The target is a leucine-rich repeat domain-containing protein from Legionella.

Target sequence: MLVQLFKILWRFNMRFYFFKCTQDHILTKLRELDPNTSSLDLSYSHLIDRSGAELVTMTQLFPQGLRSLDLSWNRLGLKSVQELVAIIKALPQGLITLDFSFNHIGSKTDDELIEIFSAFKETSITKMRIENSISLRPEVWKLLNEILLNNKEKHSQAEQSQEPSLMV

Starting binder sequence: MSESVKKFNKLVDKIGKKYGLSPEEVDEVKDMYKQIAEYGMIEVFKSRARAYLKSLEKKIEKKGKNVPESVKVIFDFLREFLAQQ

Predicted complex (target, then binder):
């Protein structure tokens, strides 16, 4: 009953809410997703309670056409550097937009964040929400924005090379 | 633990006992507020809570006895929470 207050005030969808769930239950719910789903909201899903390996397994069940993922409010920044790198590299190749805000990622050192954010070079992500404290750390903020811009340019260059001289 | 979180938790325990909320729901509500507090968003929570309480007051005035019990639980909680502020 009181949980509804937070759904209303914080506008969490909580369609996928995995508090005190087994891994098998979570995987069953993910297998029920429409394969044409382009947007997945896993905000506030207690994902910190999953091991890094369990989270990687979950990403393998995300729809192949997924473009947008919300991982906010899951305390994922408390995972190790190695776990976060593995999770990022396992994200669907077509993913463009990621909400990673409110995950305590600011608790990482700059050196740790450089390693974590460098994993996004292997993704197609061009837009990311991240907690505001990161924008106040110039080296990591610059790195993240450079990675996202480079990913965006890769998409533009691929489109330009597919516009052949057929219009001559 | 912040004083705001301690007061919130005591109120959740009180309302949980009054309405027979499960230990699991009580723990979950406490965790949600704790996360909001960890991000320094208690004042945002209070502001949204005040606006929502006003909307609940209008709903209860219109419907009287026909409001769902879940609405009554939230209303009781918000009135006492905001009175403590």
């Amino acid at each position: 009953m009181l949980v509804q207050l937070f759904k209303i005030l914080w506008r969490f969808n909580m369609r996928f809410y995995f508090f005190k769930c087994t891994q098998d239950h979570i995987l069953t719910k993910l297998r029920e997703l429409d394969p044409n789903t382009s947007s997945l909201d896993l905000s506030y899903s207690h994902l910190i309670d999953r091991s890094g390996a369990e989270l990687v397994t979950m990403t393998q069940l995300f729809p192949q056409g997924l473009r947008s993922l919300d991982l906010s409010w899951n305390r994922l920044g408390l995972k190790s550097v190695q776990e976060l790198v593995a999770i990022i590299k396992a994200l669907p190749q077509g993913l463009i937009t990621l909400d990673f805000s409110f995950n305590h990622i600011g608790s990482k050192t700059d050196d740790e964040l450089i390693e974590i954010f460098s994993a996004f070079k292997e993704t197609s992500i061009t837009k990311m929400r991240i907690e505001n404290s990161i924008s106040l750390r110039p080296e990591v903020w610059k790195l993240l924005n450079e990675i996202l811009l480079n990913n965006k340019e890769k998409h533009s260059q691929a489109e330009q090379s597919q516009e052949p001289s057929l219009m001559v | 633990m912040s004083e705001s979180v301690k007061k919130f938790n005591k109120l959740v325990d009180k309302i949980g006992k009054k309405y027979g909320l499960s230990p699991e729901e009580v723990d979950e509500v406490k965790d949600m507020y704790k996360q909001i507090a960890e991000y320094g968003m208690i004042e945002v929570f209070k502001s949204r809570a005040r606006a929502y309480l006003k909307s609940l007051e209008k709903k209860i005035e219109k419907k009287g006895k026909n409001v769902p019990e879940s609405v009554k639980v939230i209303f009781d909680f918000l009135r006492e929470f905001l009175a403590q502020q």

All the structures and binding outcomes here come from computation, and none has been measured.

## Variant 1: position 39

The binder gets phenylalanine in place of Tyr39, on helix 2. The tyrosine lies against target Trp73, Phe102 and His104, and hydrogen bonds to Glu131 and the backbone of Asn103 and His104. Set against the starting design, this variant has superior predicted binding and becomes the current lead.

Phe39 gives up the hydrogen bonds but keeps all three aromatic neighbours and still touches target Glu131. The ring probably does the useful work, while the hydroxyl's bonds may not repay the cost of removing it from water.

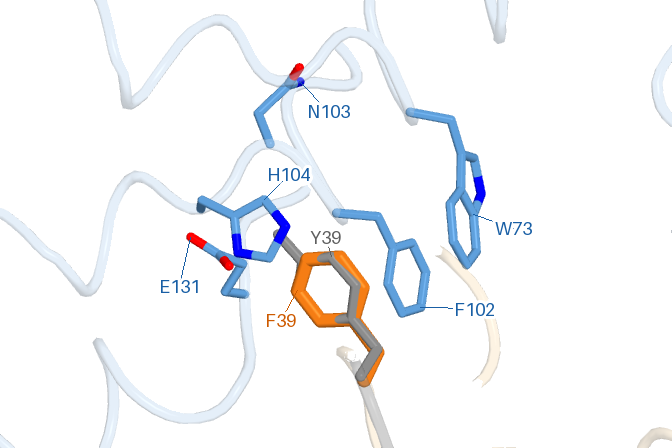
Phenylalanine (orange) in place of binder Tyr39 (gray), with target Trp73, Phe102, Asn103, His104 and Glu131 in blue. The close-ups each come from a single predicted structure, whose polar contacts are dashed; the description keeps to bonds found in a majority of the models.

## Variant 2: position 48

Next is tryptophan in place of Arg48, a helix 3 residue that touches target Leu9 and Trp10 and hydrogen bonds to the Leu9 backbone. Predicted affinity versus the current lead is far lower.

No reliable bound structure emerges. A rigid indole probably cannot reproduce the way arginine lies along hydrophobic side chains while reaching a backbone carbonyl.

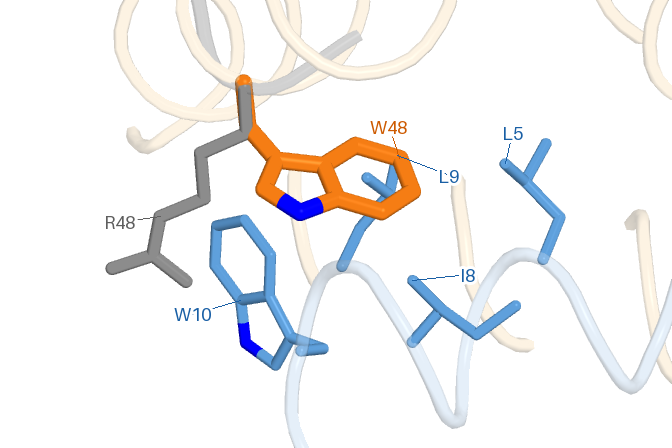
Tryptophan in place of binder Arg48, overlaid on the lead's pose near target Leu9 and Trp10.

## Variant 3: positions 49 and 73

This variant has leucine in place of Ala49 (helix 3) and methionine in place of Val73 (helix 4). The alanine only grazes target Leu9, while the valine meets target Met1 and Leu2. One would expect it to bind much more weakly than the current lead.

Leu49 reaches target Leu5 and Leu9, but binder Phe45 and Arg48 lose their packing against Leu9. Met73 keeps only target Met1, which binder Leu21 no longer touches. The added bulk seems to displace existing contacts.

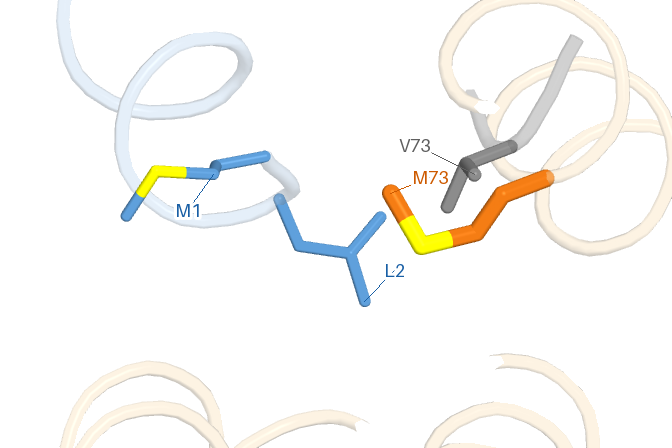
Methionine in place of binder Val73, beside target Met1 and Leu2.

## Variant 4: positions 31 and 36

Helix 2 takes glutamate in place of both Asp31 and Ile36. The aspartate hydrogen bonds to target Tyr44 and forms a salt bridge with Arg75, and the isoleucine rests on target Phe6 and Trp10. Set against the current lead, the variant's modelled binding is far inferior.

Its placement on the target is uncertain. A carboxylate against two aromatic rings is the likelier problem, though the two mutations are not separated.

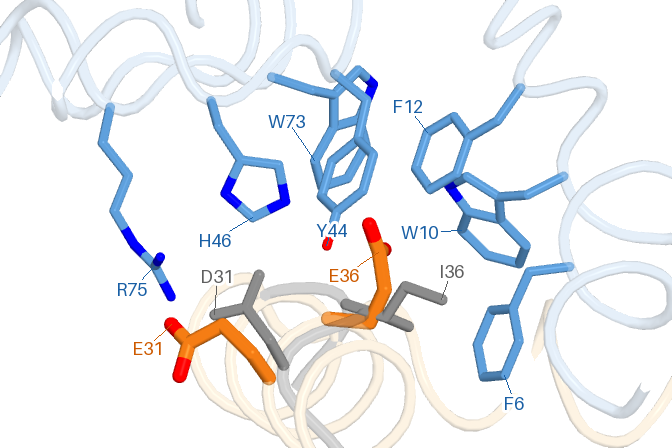
Glutamate in place of binder Asp31 and Ile36, overlaid on the lead's pose near target Phe6, Trp10, Tyr44 and Arg75.

## Variant 5: positions 33 and 41

Here the mutations are histidine in place of Tyr33, which contacts target Phe6 from helix 2, and glycine in place of Met41, which contacts target Trp10 and Phe102 from helix 3. Computed affinity is far lower than the current lead's.

There is no dependable complex to inspect. Both mutations plausibly strip hydrophobic cover from the target's aromatic rings, and glycine may also loosen the helix.

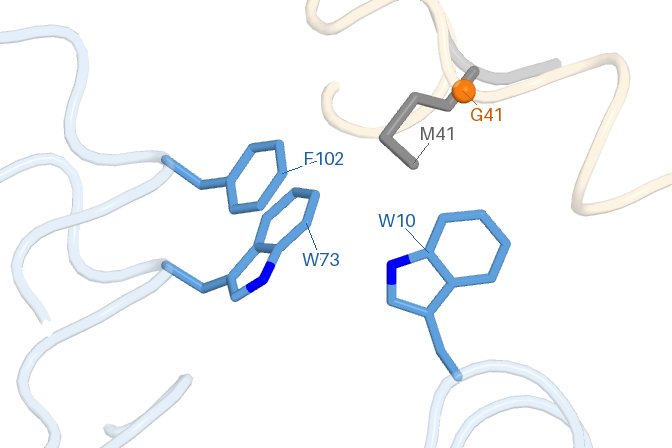
Glycine in place of binder Met41, overlaid on the lead's pose near target Trp10, Trp73 and Phe102.

## Variant 6: positions 36 and 39

Lysine in place of Ile36 comes with tyrosine back in place of Phe39. The isoleucine covers target Phe6 and Trp10, and the phenylalanine meets target Trp73, Phe102, His104 and Glu131. One would expect much weaker binding than with the current lead.

The binder finds no convincing position. Restoring tyrosine undoes an earlier gain, and lysine probably brings charge into a hydrophobic contact.

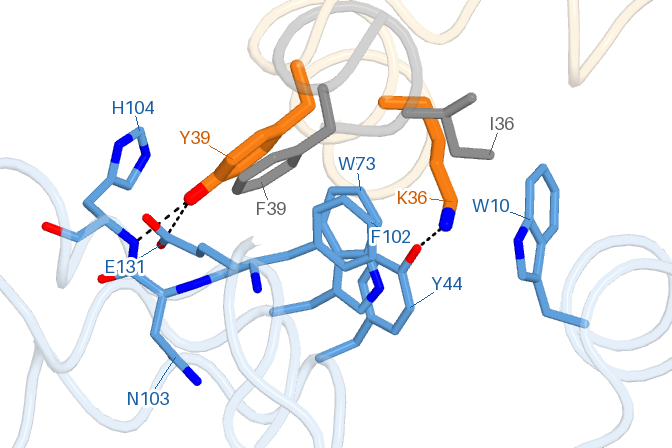
Lysine and tyrosine in place of binder Ile36 and Phe39, with target Trp10, Trp73, Phe102 and His104.

## Variant 7: position 36

Now lysine in place of Ile36, the residue against target Phe6 and Trp10, is the only mutation. Set against the current lead, its predicted binding is far inferior.

Again no trustworthy pose appears, so lysine alone is enough to do the damage. Together with the glutamate variant, this suggests the aromatic patch tolerates neither charge.

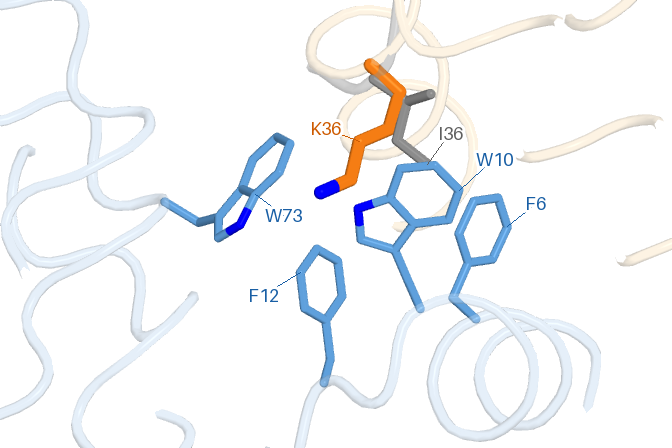
Lysine in place of binder Ile36, overlaid on the lead's pose near target Phe6, Trp10, Phe12 and Trp73.

## Variant 8: positions 36 and 52

This one combines proline in place of Ile36 with methionine in place of Tyr52. The isoleucine sits on target Phe6 and Trp10, and the tyrosine, on helix 3, spans target Leu5, Ile8 and Leu9. Predicted affinity versus the current lead is far lower.

The bound arrangement is unresolved. Proline probably distorts helix 2 besides removing the isoleucine contact, so little can be concluded about the methionine.

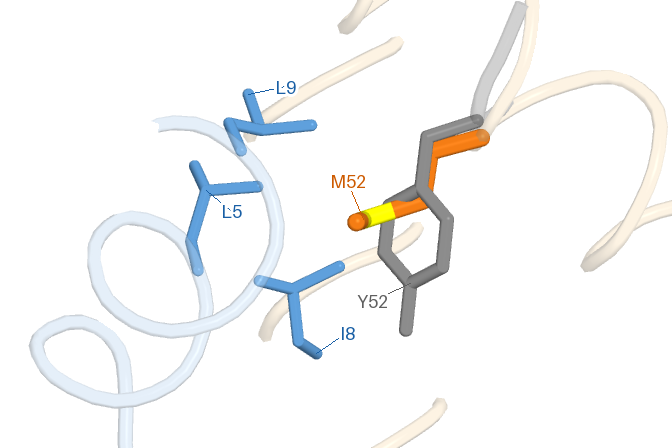
Methionine in place of binder Tyr52, overlaid on the lead's pose near target Leu5, Ile8 and Leu9.

## Variant 9: positions 25 and 52

The mutations are aspartate in place of Glu25 (helix 2) and phenylalanine in place of Tyr52. The glutamate hydrogen bonds to the backbone of target Met1, Leu2 and Val3, and the tyrosine covers target Leu5, Ile8 and Leu9. One would expect this variant to bind much more weakly than the current lead.

Phe52 keeps the same partners, but Asp25 bonds only to target Met1, and binder Ile74 loses target Gln4. Aspartate is probably too short to cap the start of the target's helix, although an effect from position 52 cannot be excluded.

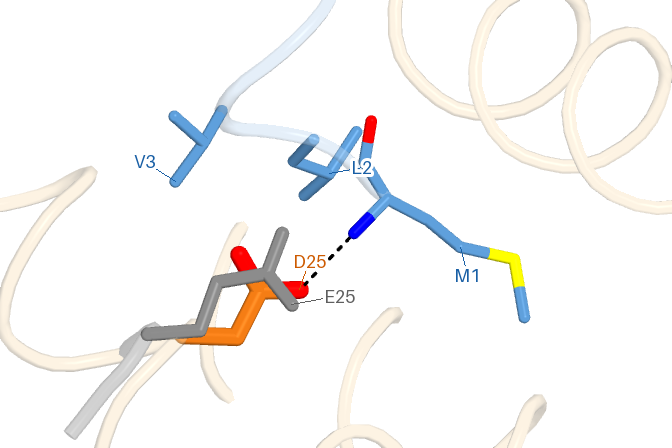
Aspartate in place of binder Glu25, beside target Met1, Leu2 and Val3.

## Variant 10: positions 34 and 45

Glutamate goes in place of Lys34 (helix 2), and tryptophan in place of Phe45 (helix 3). The lysine just brushes target Arg75, while the phenylalanine lies against target Phe6, Leu9 and Trp10. Set against the current lead, the variant has superior modelled binding, so both mutations carry forward with Phe39.

Trp45 keeps those three partners and adds target Leu5, while Glu34 makes no lasting contact. Binder Met32 gains target Val3, and binder Val29 loses target Phe6. The larger ring may cover the hydrophobic helix face better, and removing a positive charge near target Arg75 may ease repulsion. Either or both could explain the gain.

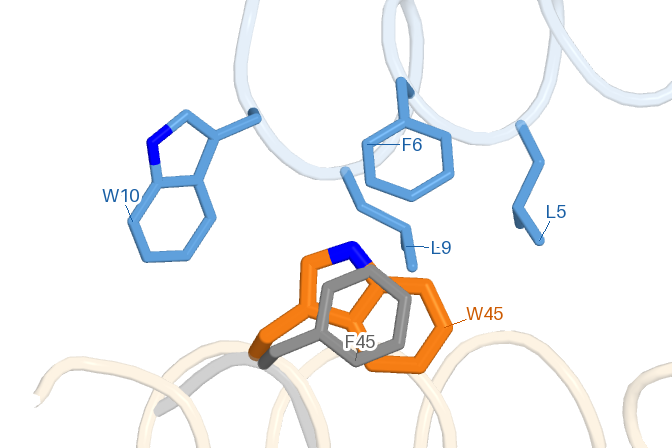
Tryptophan in place of binder Phe45, with target Leu5, Phe6, Leu9 and Trp10.

## Variant 11: positions 48 and 77

Lysine in place of Arg48 is paired with histidine in place of Phe77. The arginine touches target Leu9 and Trp10 and bonds to the Leu9 backbone, and the phenylalanine meets target Leu2 from helix 4. Computed affinity is far below the current lead's.

No credible complex results. Lysine keeps the charge but lacks arginine's reach and flat guanidinium group, and histidine is a polar partner for leucine, so either may be responsible.

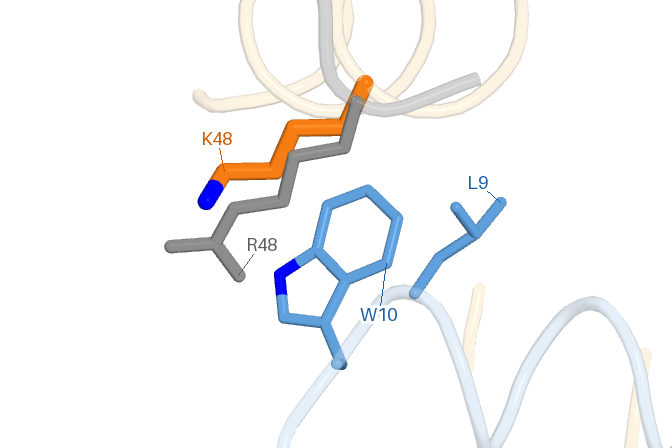
Lysine in place of binder Arg48, beside target Leu9 and Trp10.

## Variant 12: positions 32 and 41

This variant has asparagine in place of Met32 and glutamine in place of Met41. The first methionine reaches from helix 2 to target Val3, Phe6, Phe12, Met14 and Tyr44, and the second touches target Trp10 and Phe102. One would expect much weaker binding than the current lead's.

Asn32 hydrogen bonds to target Tyr17, Tyr44 and His46 but loses Val3, Phe12 and Met14. Gln41 keeps only target Trp10. The new polar bonds apparently cannot make up for the lost hydrophobic burial.

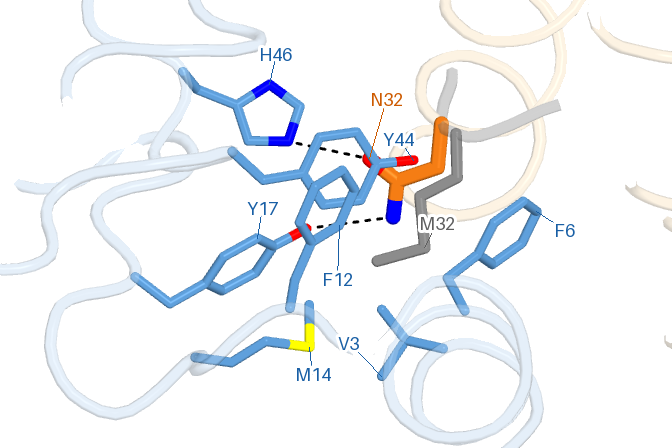
Asparagine in place of binder Met32, among target Val3, Phe6, Phe12, Met14, Tyr17, Tyr44 and His46.

## Variant 13: positions 31 and 77

Next come phenylalanine in place of Asp31, which bonds to target Tyr44 and Arg75, and leucine in place of Phe77, which touches target Leu2. Set against the current lead, predicted binding is inferior.

Phe31 lies against target Tyr44, His46 and Arg75, and Leu77 still meets target Leu2. Losing the salt bridge and hydrogen bond is the likely cost, though the smaller leucine may contribute.

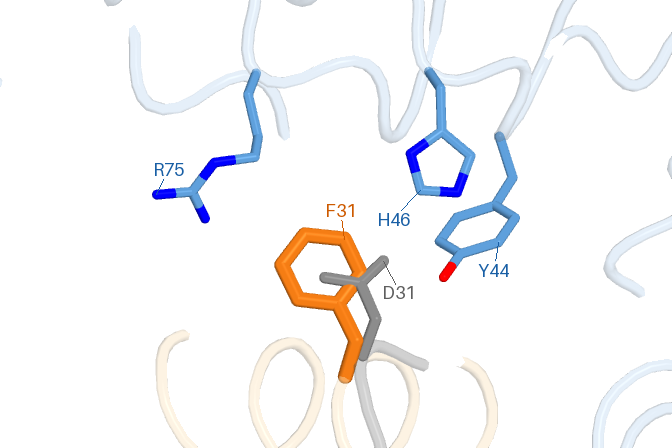
Phenylalanine in place of binder Asp31, beside target Tyr44, His46 and Arg75.

## Variant 14: positions 21 and 74

The binder takes tyrosine in place of Leu21, a loop residue on target Met1 and Leu2, and leucine in place of Ile74, a helix 4 residue on target Leu5. Modelled affinity versus the current lead is lower.

Tyr21 adds a hydrogen bond to the target's Met1 backbone, and Leu74 adds contact with target Leu2. However, binder Glu25 loses its bond to Met1, and binder Val73 no longer touches that residue. The fit around the target's N-terminus seems easily disturbed.

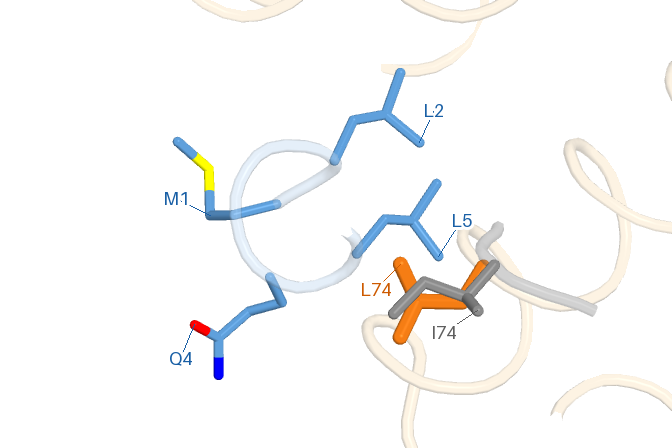
Leucine in place of binder Ile74, with target Met1, Leu2, Gln4 and Leu5.

## Variant 15: position 39

The single mutation is leucine in place of Phe39, whose ring meets target Trp73, Phe102, His104 and Glu131. One would expect it to bind much more weakly than the current lead.

Leu39 keeps the three aromatic partners but loses target Glu131, and binder Ile36 loses target Phe6. A flat ring probably fits this cluster better than a smaller, branched side chain.

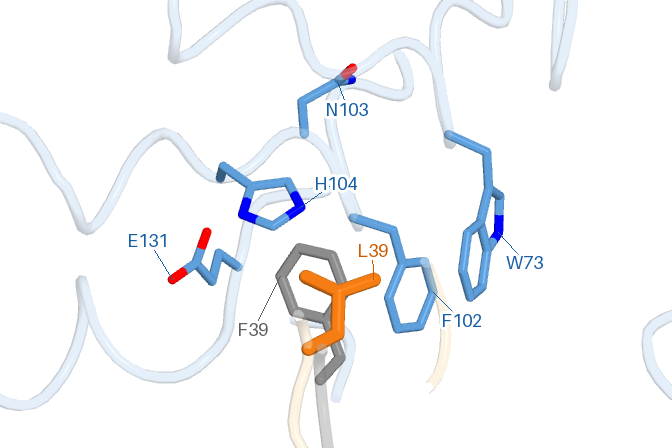
Leucine in place of binder Phe39, with target Trp73, Phe102, His104 and Glu131.

## Variant 16: position 8

Helix 1 gets tyrosine in place of Phe8, which touches target Phe6. Set against the current lead, this variant's computed binding is inferior.

Tyr8 keeps that contact, and binder Asp27 gains one with target Phe19, so the contacts do not explain the drop. Burying the hydroxyl may carry a cost.

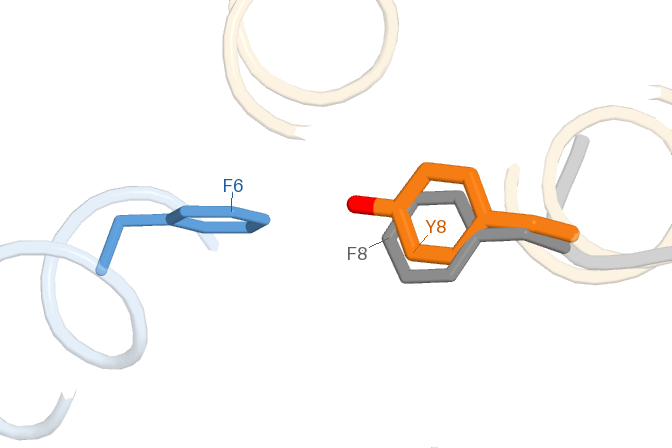
Tyrosine in place of binder Phe8, beside target Phe6.

## Variant 17: positions 29 and 73

Leucine in place of Val29 (helix 2) accompanies isoleucine in place of Val73. The first valine contacts target Leu2 and Val3, and the second target Met1 and Leu2. Predicted affinity is far lower than the current lead's.

Leu29 adds target Phe6, but Ile73 loses target Leu2. Binder Met32 and Ile74 also lose target Met14 and Leu5, respectively. An extra carbon at one or both sites may overfill a snug interface.

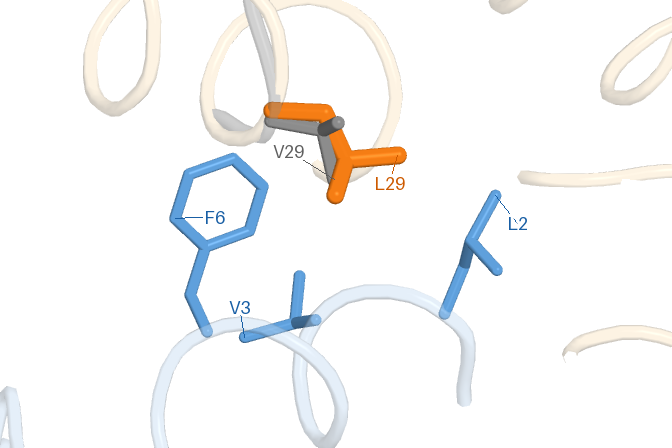
Leucine in place of binder Val29, with target Leu2, Val3 and Phe6.

## Variant 18: position 38

Helix 2 takes tryptophan in place of Glu38, which forms a salt bridge with target Arg75 and a hydrogen bond with target His104. One would expect weaker binding than with the current lead.

Trp38 still touches target His104 but makes neither polar bond. This site probably rewards a complementary charge more than bulk.

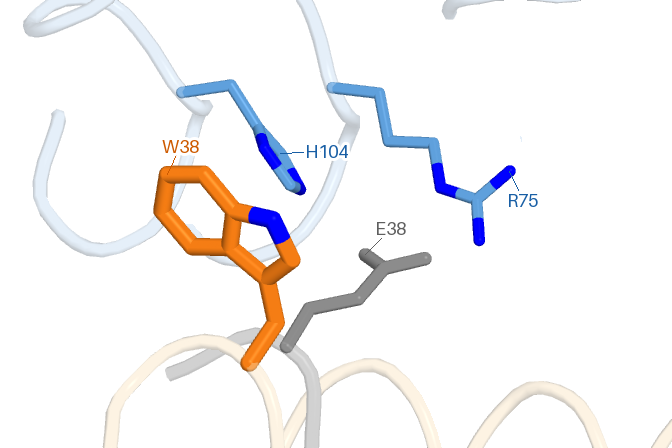
Tryptophan in place of binder Glu38, beside target Arg75 and His104.

## The resulting design

The best design is variant 10, with glutamate in place of Lys34, phenylalanine in place of Tyr39 and tryptophan in place of Phe45. Its predicted binding is far better than the starting design's, and its interface is modelled with confidence.

Final binder sequence: MSESVKKFNKLVDKIGKKYGLSPEEVDEVKDMYEQIAEFGMIEVWKSRARAYLKSLEKKIEKKGKNVPESVKVIFDFLREFLAQQ

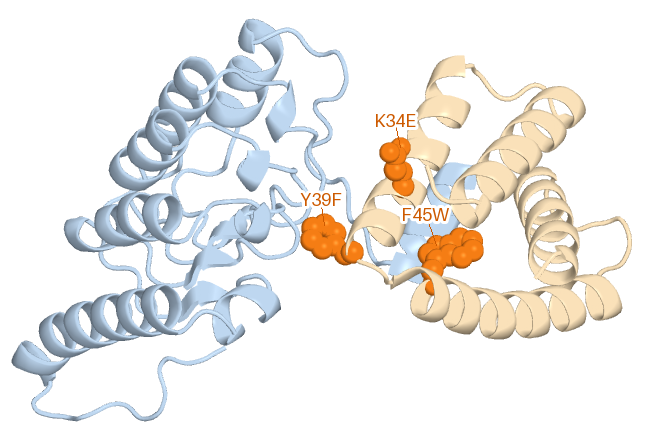
The final complex, with the target pale blue, the binder pale orange and the mutated side chains as orange spheres.

The predictions favor hydrophobic cover for the target's N-terminal helix, from Leu2 to Trp10. The binder supplies it with Met32, Ile36 and Met41, and with aromatic rings at positions 8, 45 and 52. Phenylalanine is preferred over tyrosine or leucine at binder position 39, facing target Trp73, Phe102 and His104. Around this core, the predictions favor the long side chains of binder Glu25 and Arg48 for reaching the target's backbone, and the acidic Asp31 and Glu38 for pairing with target Arg75.

They disfavor charge or proline at binder position 36, polar replacements for the two methionines, a hydroxyl at position 8, and extra bulk at positions 21, 29, 49 and 73. Many of these warnings rest on paired mutations, so the firmest are those from single changes: keep the binder's Phe8, Ile36, Glu38, Phe39 and Arg48.